A tryptophan on one of the target's helices marks the site where this nanobody sits. The target is a tetratricopeptide repeat protein from Lactobacillales, possibly a single domain of it. All structures and effects here are a model's predictions, unverified by experiment.

Target: MDEKLRQAWQLFSEGQVAQAKKLVAADFNLLTCEDDQLLNFMGYVKLVEQDYEGAIQIYQRLLTVAKKQSANELEHIAWHQLAMVYREIKQYEQALILIEKERTIIEHYFADDSLKKSSQ

Starting nanobody: QVQLQESGGGLVQPGGSLRLSCTASESLFHFFAVGWYRQISGKERELVARIWGPFTYTDYSDSVKGRFTITRDNTKNTVYLQMNSLKRGDTAVYYCNASGARNQQLQEIWGQGTQVTVSS

Backbone model:
């Protein structure tokens, strides 16, 4: 997967989005995927394609994976990306709700970091 | 307009170390790729190191593998290049680069560059 995903990123960066998707298509299932790097890649693909409903589904799956793993940085990423998509489709009230979720995770994240810095 | 600002360049002896920093004027989550290129005098600009996505999925040129390490801090919108065991052949202008997807278009943004000189 690492080499396939590296090749997919390279193709994507060159504007060859369809070829990039094809490289990972057999390994990707939105309902079962737990690979955060593959989910992140597919999220950017959906954004470039203007498939905003698809992007929302990707980042909602990423959020589910992040919460299952208690991965605060990953959850931060998921909330940020969801808020961005809703802002793009001009659903501003929903975007504000998601920004507040992101803010809450950042505050928890920074609180832990502050406690570690204080103990030094 | 998104801006990238590099810092940390300078003069160093062979075998020494430097850390370059690149700070973006917007969230790094807007970019699917961030990294460093360099231009050695009289040569074309070449990739040094690159991070794909918000995670630590990285590429390095063969000439720097094992000596340079790229990292990112998403909370500070900053990408770092730790350069160890510097050689005279590493003398170059180092450029920060970011690639994003905005308004259905792939966009590439460059910093102004920072000089690294390895000399006794």
């Amino acid at each position: 997967m690492d080499e396939k995903l590296r090749q997919a990123w390279q193709l994507f960066s060159e504007g060859q989005v369809a070829q990039a998707k094809k490289l990972v298509a057999a390994d990707f299932n939105l309902l079962t995927c737990e690979d955060d790097q593959l989910l992140n890649f597919m999220g950017y693909v959906k954004l470039v394609e203007q498939d905003y409903e698809g992007a929302i589904q990707i980042y909602q799956r990423l959020l589910t994976v992040a919460k299952k793993q208690s991965a605060n940085e990953l959850e931060h990423i998921a909330w940020h990306q969801l808020a961005m998509v809703y802002r793009e489709i001009k659903q501003y009230e929903q975007a504000l709700i998601l920004i507040e979720k992101e803010r809450t995770i950042i505050e928890h994240y920074f609180a832990d970091d502050s406690l570690k810095k204080s103990s030094q | 307009q998104v801006q990238l600002q590099e810092s940390g360049g300078g003069l160093v002896q062979p075998g020494g170390s430097l850390r370059l920093s690149c700070t973006a004027s917007e969230s790094l989550f807007h970019f699917f790729a961030v990294g460093w290129y360099r231009q050695i005098s009289g040569k074309e600009r070449e990739l040094v190191a690159r991070i794909w996505g918000p995670f630590t999925y990285t590429d390095y040129s063969d000439s720097v593998k094992g000596r340079f390490t790229i990292t990112r801090d998403n909370t500070k919108n900053t990408v770092y290049l730790q350069m160890n065991s510097l050689k005279r052949g590493d003398t170059a202008v180092y450029y920060c680069n970011a690639s994003g997807a905005r308004n259905q278009q792939l966009q590439e943004i460059w910093g102004q560059g920072t000089q690294v000189t390895v000399s006794s």

Numbering is sequential along each chain, not by an antibody scheme. Swapped residues are always the nanobody's, and the partners they touch are the target's. Each mutant is built on and compared with the incumbent, the best design so far.

## Mutant 1

Q: In CDR2, Trp52 lies against Trp9, Gln10 and Ser13, and Pro54 against Asn40 and Ile77. What do p.Trp52Val and p.Pro54Ser do?

A: Computed binding goes down, and no reliable placement emerges. The smaller side chains probably cover too little surface, though either could be responsible.

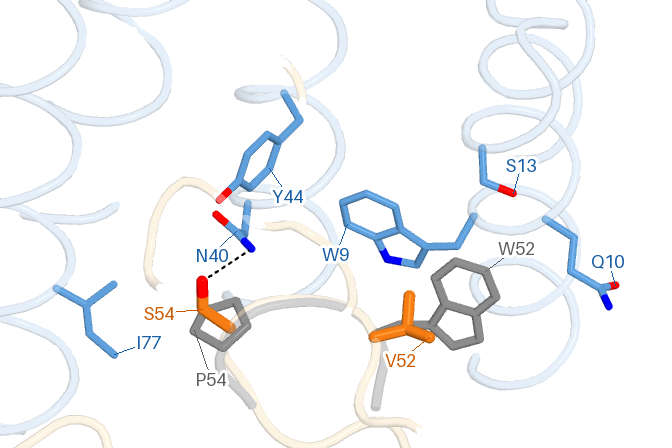
The swaps p.Trp52Val and p.Pro54Ser near Trp9 and Ile77, with old side chains gray, new ones orange and target residues blue. Each close-up shows one of several predicted models, with close polar atoms joined by dashes; the description keeps to bonds found in a majority of the models.

## Mutant 2

Q: His30 in CDR1 grazes Tyr44 and Met84. What follows from p.His30Asp?

A: Computed binding goes up, and the swap is kept. Asp30 hydrogen-bonds to His80 and forms a salt bridge with Arg87, so complementary charge is the likely reason. The backbone of nanobody Asn103 also gains a bond to Glu88.

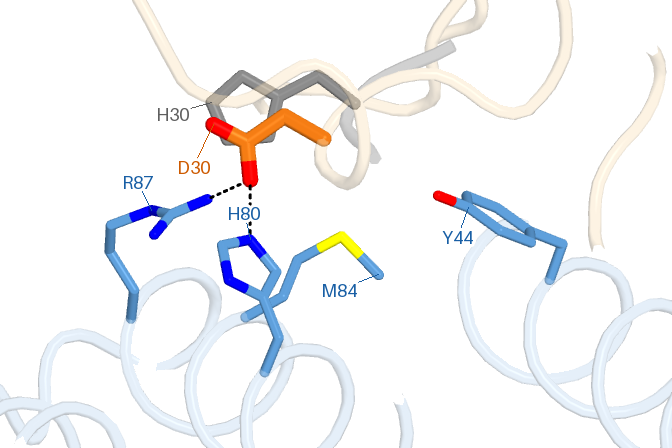
The swap p.His30Asp near target His80 and Arg87.

## Mutant 3

Q: In CDR1, Ser27 brushes His80, while Phe32 nestles among Trp9, Phe12, Ser13 and Tyr44. How do p.Ser27Thr and p.Phe32Ile fare?

A: Computed binding goes down sharply, leaving the complex uncertain. Isoleucine may fit this aromatic cluster poorly, but its effect is not isolated.

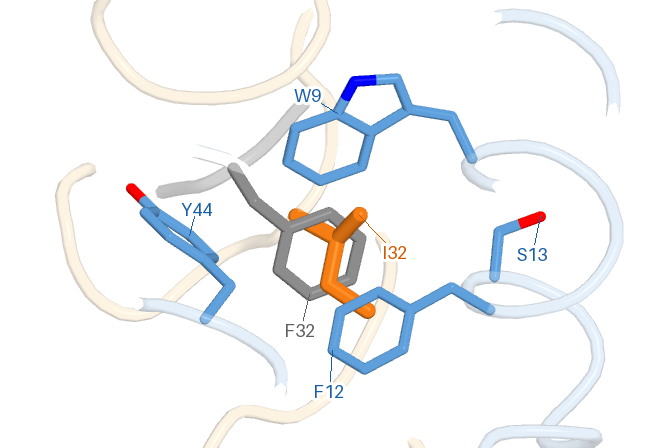
The swap p.Phe32Ile near target Trp9, Phe12 and Tyr44.

## Mutant 4

Q: With Phe32 in that cluster and Pro54 against Asn40, what about p.Phe32Leu and p.Pro54Ala?

A: Computed binding goes far down, with no dependable arrangement. Both swaps remove nonpolar surface, which plausibly loosens the fit.

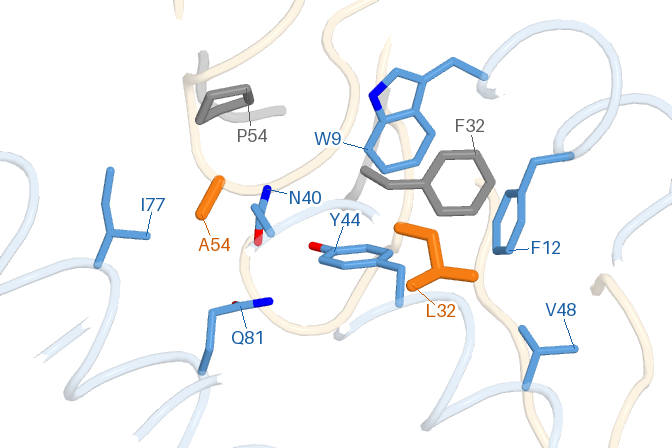
The swaps p.Phe32Leu and p.Pro54Ala near target Trp9, Asn40 and Tyr44.

## Mutant 5

Q: Phe29 in CDR1 touches His76, Ile77 and His80, and Asp30 pairs with His80 and Arg87. What do p.Phe29His and p.Asp30Arg bring?

A: Computed binding goes down. His29 keeps a backbone bond to Tyr44 but leaves His76 and Ile77. Arg30 loses the salt bridge, and Arg87 probably repels it.

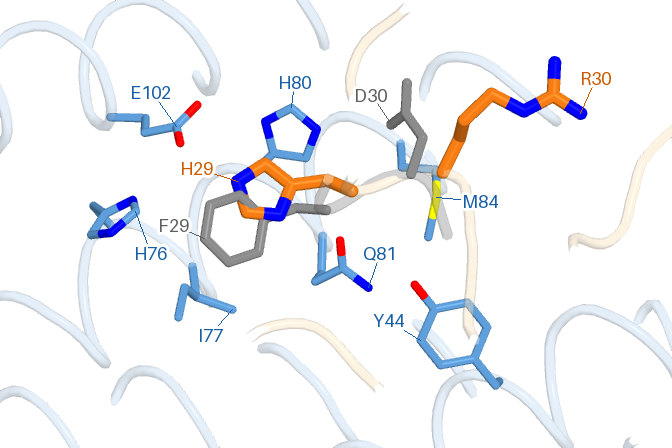
The swaps p.Phe29His and p.Asp30Arg near target Tyr44 and His80.

## Mutant 6

Q: Asp59 in CDR2 forms a salt bridge with Arg6. What does p.Asp59Pro do?

A: This swap alone sends computed binding steeply down, and the model cannot place the nanobody with confidence. Proline removes the charge and may also distort the strand.

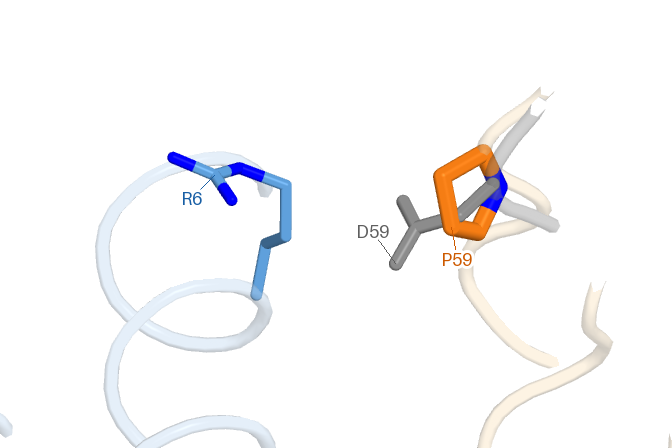
The swap p.Asp59Pro near target Arg6.

## Mutant 7

Q: Tyr57 in CDR2 rests on Asp2 and Leu5, and Leu106 in CDR3 on Phe12. What comes of p.Tyr57Lys and p.Leu106Ile?

A: Computed binding holds steady, and the incumbent stays. Lys57 turns to Gln37 and Ile106 still meets Phe12, apparently an even trade.

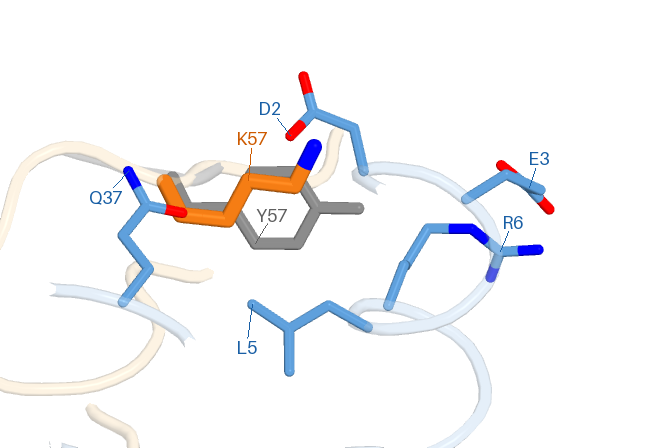
The swap p.Tyr57Lys near target Asp2, Leu5 and Gln37.

## Mutant 8

Q: Gln104 in CDR3 touches Gln50 and hydrogen-bonds to Tyr52, while Leu106 meets Phe12. How about p.Gln104Ala with p.Leu106Ile?

A: Computed binding goes up greatly, and both are kept. Ala104 fits against Val48 and Gln50, retaining a backbone bond to Glu88, and Ile106 adds Ser13. A small nonpolar residue may sit more snugly at 104, though neither swap is tested alone.

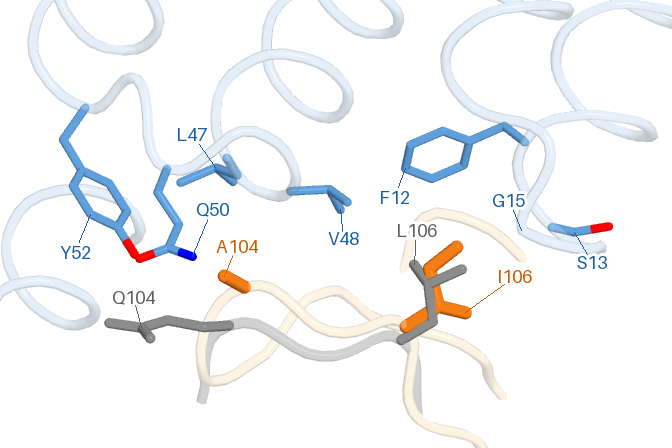
The swaps p.Gln104Ala and p.Leu106Ile near target Phe12, Val48 and Gln50.

## Mutant 9

Q: Phe55 in CDR2 covers Asp36, Gln37, Leu74 and Ile77. What is the effect of p.Phe55Gly?

A: Computed binding is about unchanged, so Phe55 remains. Gly55 only skims Gln37, suggesting that the ring's contacts contribute little.

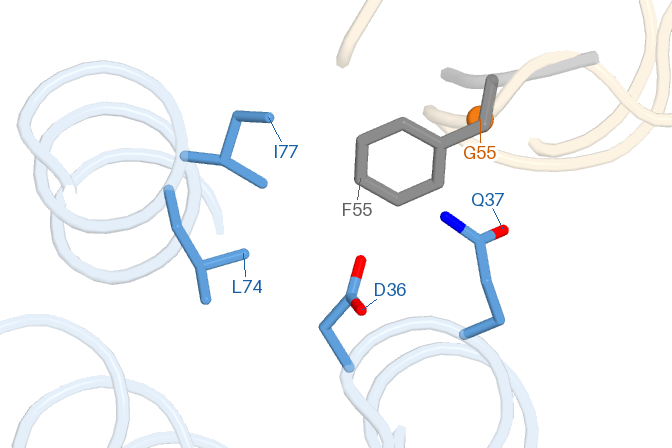
The swap p.Phe55Gly near target Gln37, Leu74 and Ile77.

## Mutant 10

Q: Phe55 covers that same patch, and Ile106 touches Phe12 and Ser13. What happens with p.Phe55Asn and p.Ile106Trp?

A: Computed binding goes down a long way. The nanobody shifts, Asn55 finds no stable partner, and Asp30 loses its bond to His80. Trp106 still meets Phe12, but since glycine is tolerated at 55, the bulk at 106 is the likelier cause.

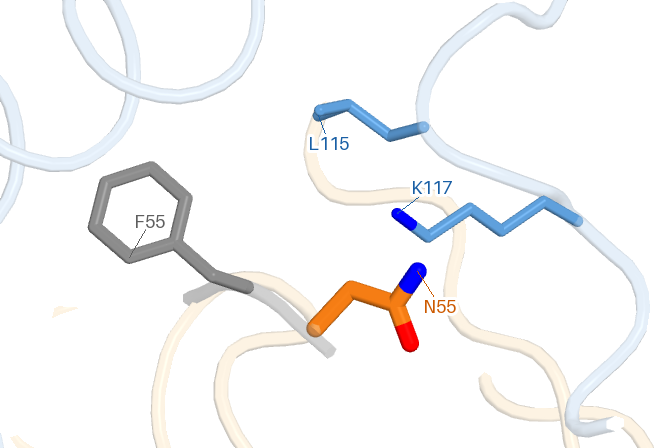
The swap p.Phe55Asn near target Leu115 and Lys117, with the old binder laid onto the new pose.

## Mutant 11

Q: Phe29 lies along His76, Ile77 and His80, and Asp30 engages His80 and Arg87. What do p.Phe29Tyr and p.Asp30His change?

A: Computed binding goes down. Tyr29 preserves the old contacts, while His30 offers Arg87 only a hydrogen bond, probably a poor substitute for the salt bridge.

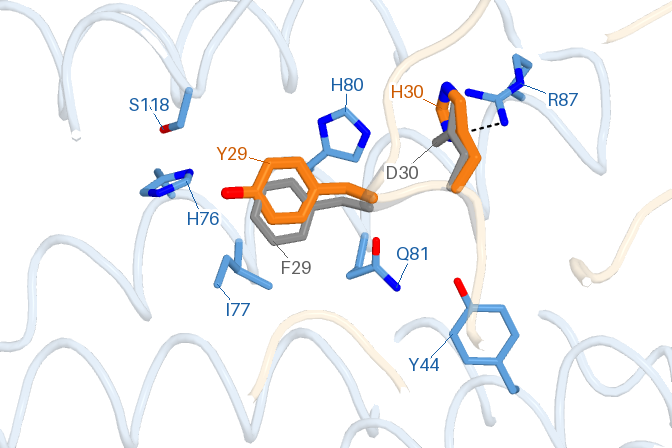
The swaps p.Phe29Tyr and p.Asp30His near target His80 and Arg87.

## Mutant 12

Q: Ser27 brushes His80, and Asp30 bonds to His80 and Arg87. Where do p.Ser27Thr and p.Asp30Leu lead?

A: Down goes computed binding, by a wide margin. Thr27 leans on His80, but Leu30 merely grazes Tyr44, Met84 and Arg87. The missing charge is a likely factor, though Thr27 may contribute.

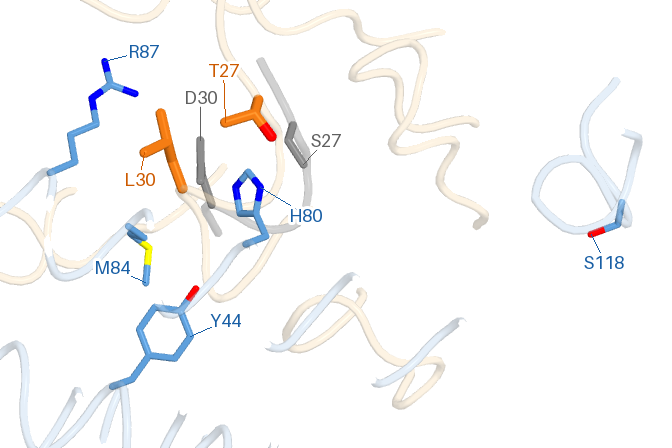
The swaps p.Ser27Thr and p.Asp30Leu near target His80 and Arg87.

## Mutant 13

Q: Pro54 touches Ile77, while Ser99 in CDR3 has no lasting partner. What results from p.Pro54Leu and p.Ser99Lys?

A: Computed binding goes up, giving a new incumbent. Leu54 reaches Asp36, Gln37 and Asn40, and Lys99 reaches Ser13. Either longer side chain may help by filling empty space.

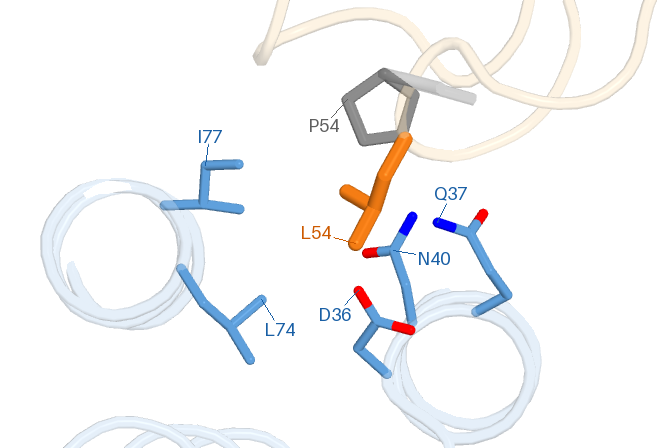
The swap p.Pro54Leu near target Asp36, Gln37 and Asn40.

## Mutant 14

Q: Phe31 in CDR1 makes only glancing contact with Tyr44. What does p.Phe31Ser do?

A: Computed binding goes down. Ser31 skims Tyr44 too, so local contacts do not explain it. Nanobody Arg50 loses its bond to Gln10, hinting at an indirect effect.

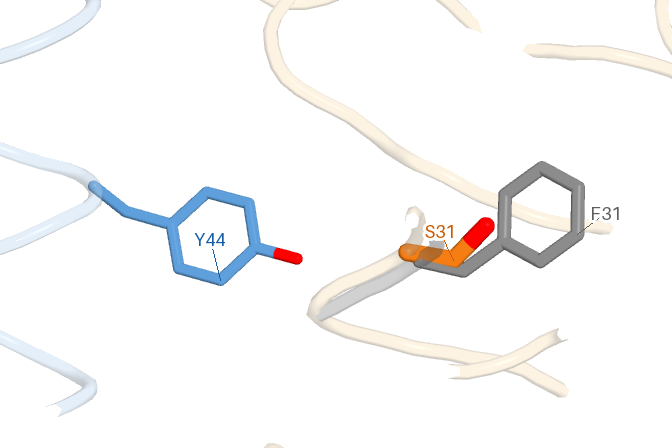
The swap p.Phe31Ser near target Tyr44.

## Mutant 15

Q: Val34 in CDR1 has no regular target contact. How does p.Val34Leu fare?

A: Computed binding stays level, and the swap is dropped. Leu34 is also out of reach, and changes in CDR2 contacts seem to cancel out.

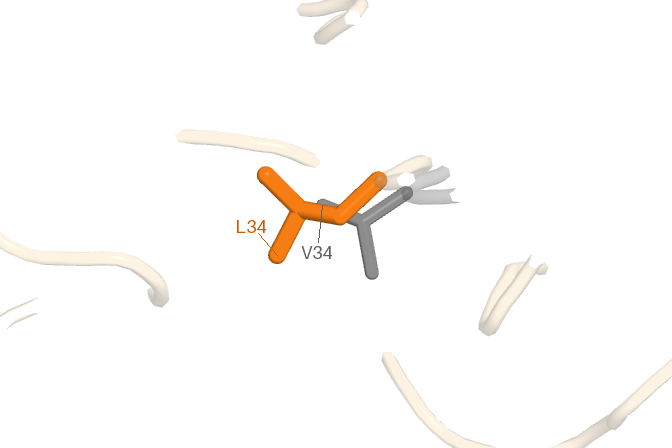
The swap p.Val34Leu, with no target residue close enough to draw.

## Mutant 16

Q: Ala33 has no steady partner, Trp52 meets Trp9, Gln10 and Ser13, Leu54 meets Asp36, Gln37 and Asn40, and Ala101 meets Tyr44 and Leu47. What about p.Ala33Gln, p.Trp52Phe, p.Leu54Phe and p.Ala101Val?

A: Computed binding goes up, and all are kept. Gln33 brushes Ser13, and Phe52 lies against Arg6, Trp9 and Gln10. Phe54 settles among Asn40, Tyr44, Ile77 and Gln81, and Val101 among Phe12, Tyr44 and Val48. Fuller nonpolar packing around Tyr44 may explain the gain, but no swap can be singled out.

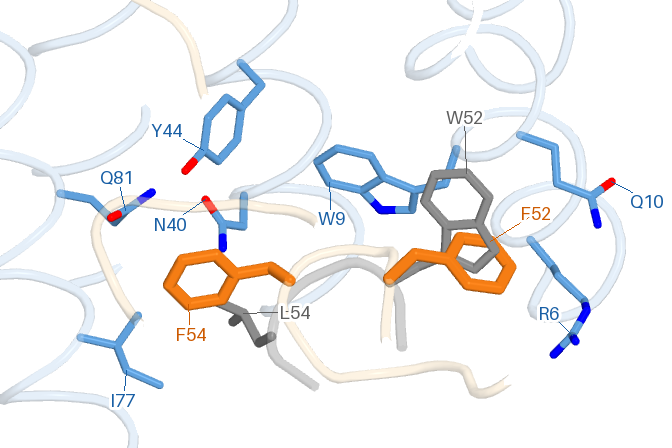
The swaps p.Trp52Phe and p.Leu54Phe near target Trp9, Tyr44 and Ile77.

## Mutant 17

Q: Phe32, Phe52 and Tyr57 all touch Trp9, while Arg50 grazes Gln10 and Ser13. What follows from p.Phe32Leu, p.Arg50Tyr, p.Phe52His and p.Tyr57Leu?

A: Computed binding goes down heavily. Leu32 loses Ser13, Tyr50 finds no firm partner, His52 keeps only Trp9, and Leu57 only Asp2 and Leu5. Thinner aromatic packing around Trp9 is a plausible cause.

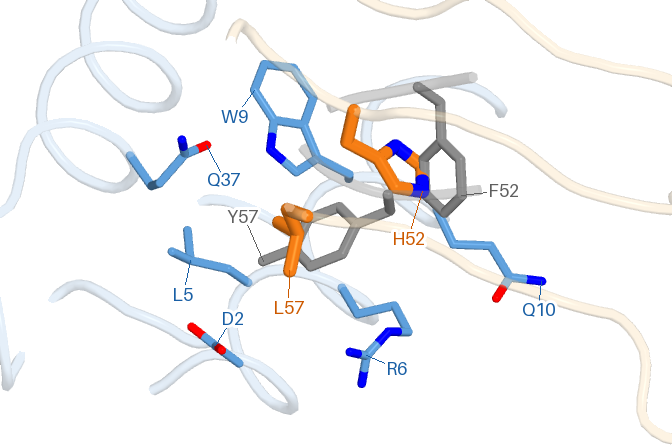
The swaps p.Phe52His and p.Tyr57Leu near target Arg6 and Trp9.

## Mutant 18

Q: Tyr57 hydrogen-bonds to Asp2 and the Arg6 backbone, and lies against Leu5, Arg6 and Trp9. What does p.Tyr57Phe do?

A: Computed binding hardly moves, and the incumbent stands. Phe57 loses the hydrogen bonds but keeps that packing, so the hydroxyl seems dispensable.

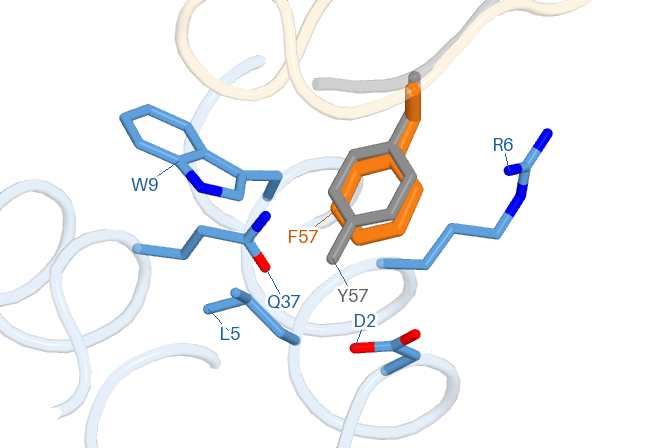
The swap p.Tyr57Phe near target Asp2, Arg6 and Trp9.

## What this target wants

The best design is mutant 16, with computed binding far above the start. It carries p.His30Asp, p.Ala33Gln, p.Trp52Phe, p.Pro54Phe, p.Ser99Lys, p.Ala101Val, p.Gln104Ala and p.Leu106Ile.

Final nanobody: QVQLQESGGGLVQPGGSLRLSCTASESLFDFFQVGWYRQISGKERELVARIFGFFTYTDYSDSVKGRFTITRDNTKNTVYLQMNSLKRGDTAVYYCNAKGVRNAQIQEIWGQGTQVTVSS

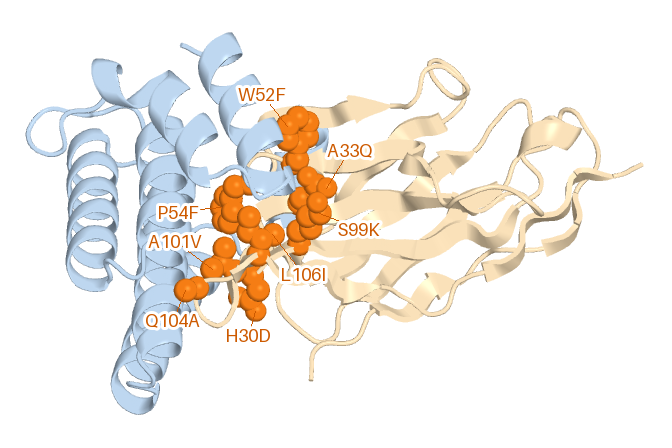
The final complex, with the target pale blue, the nanobody pale orange and side chains that differ from the start as orange spheres.

The predictions favor a nonpolar core flanked by acidic residues. The best evidence is for aspartates at nanobody positions 30 and 59, facing target Arg87 and Arg6, since each position is tested alone.

Mostly from combined swaps, they also favor phenylalanine at 32 and a large aromatic at 52 around target Trp9, with a bulky nonpolar residue at 54 and Phe29 near target Ile77. Along target Phe12 and Val48, modest aliphatic side chains suit positions 101, 104 and 106. Positions 34, 55 and 57 allow some variation.

The predictions argue against losing either aspartate, replacing the rings at 31 or 32, putting small residues at 52 or 54, and probably placing tryptophan at 106.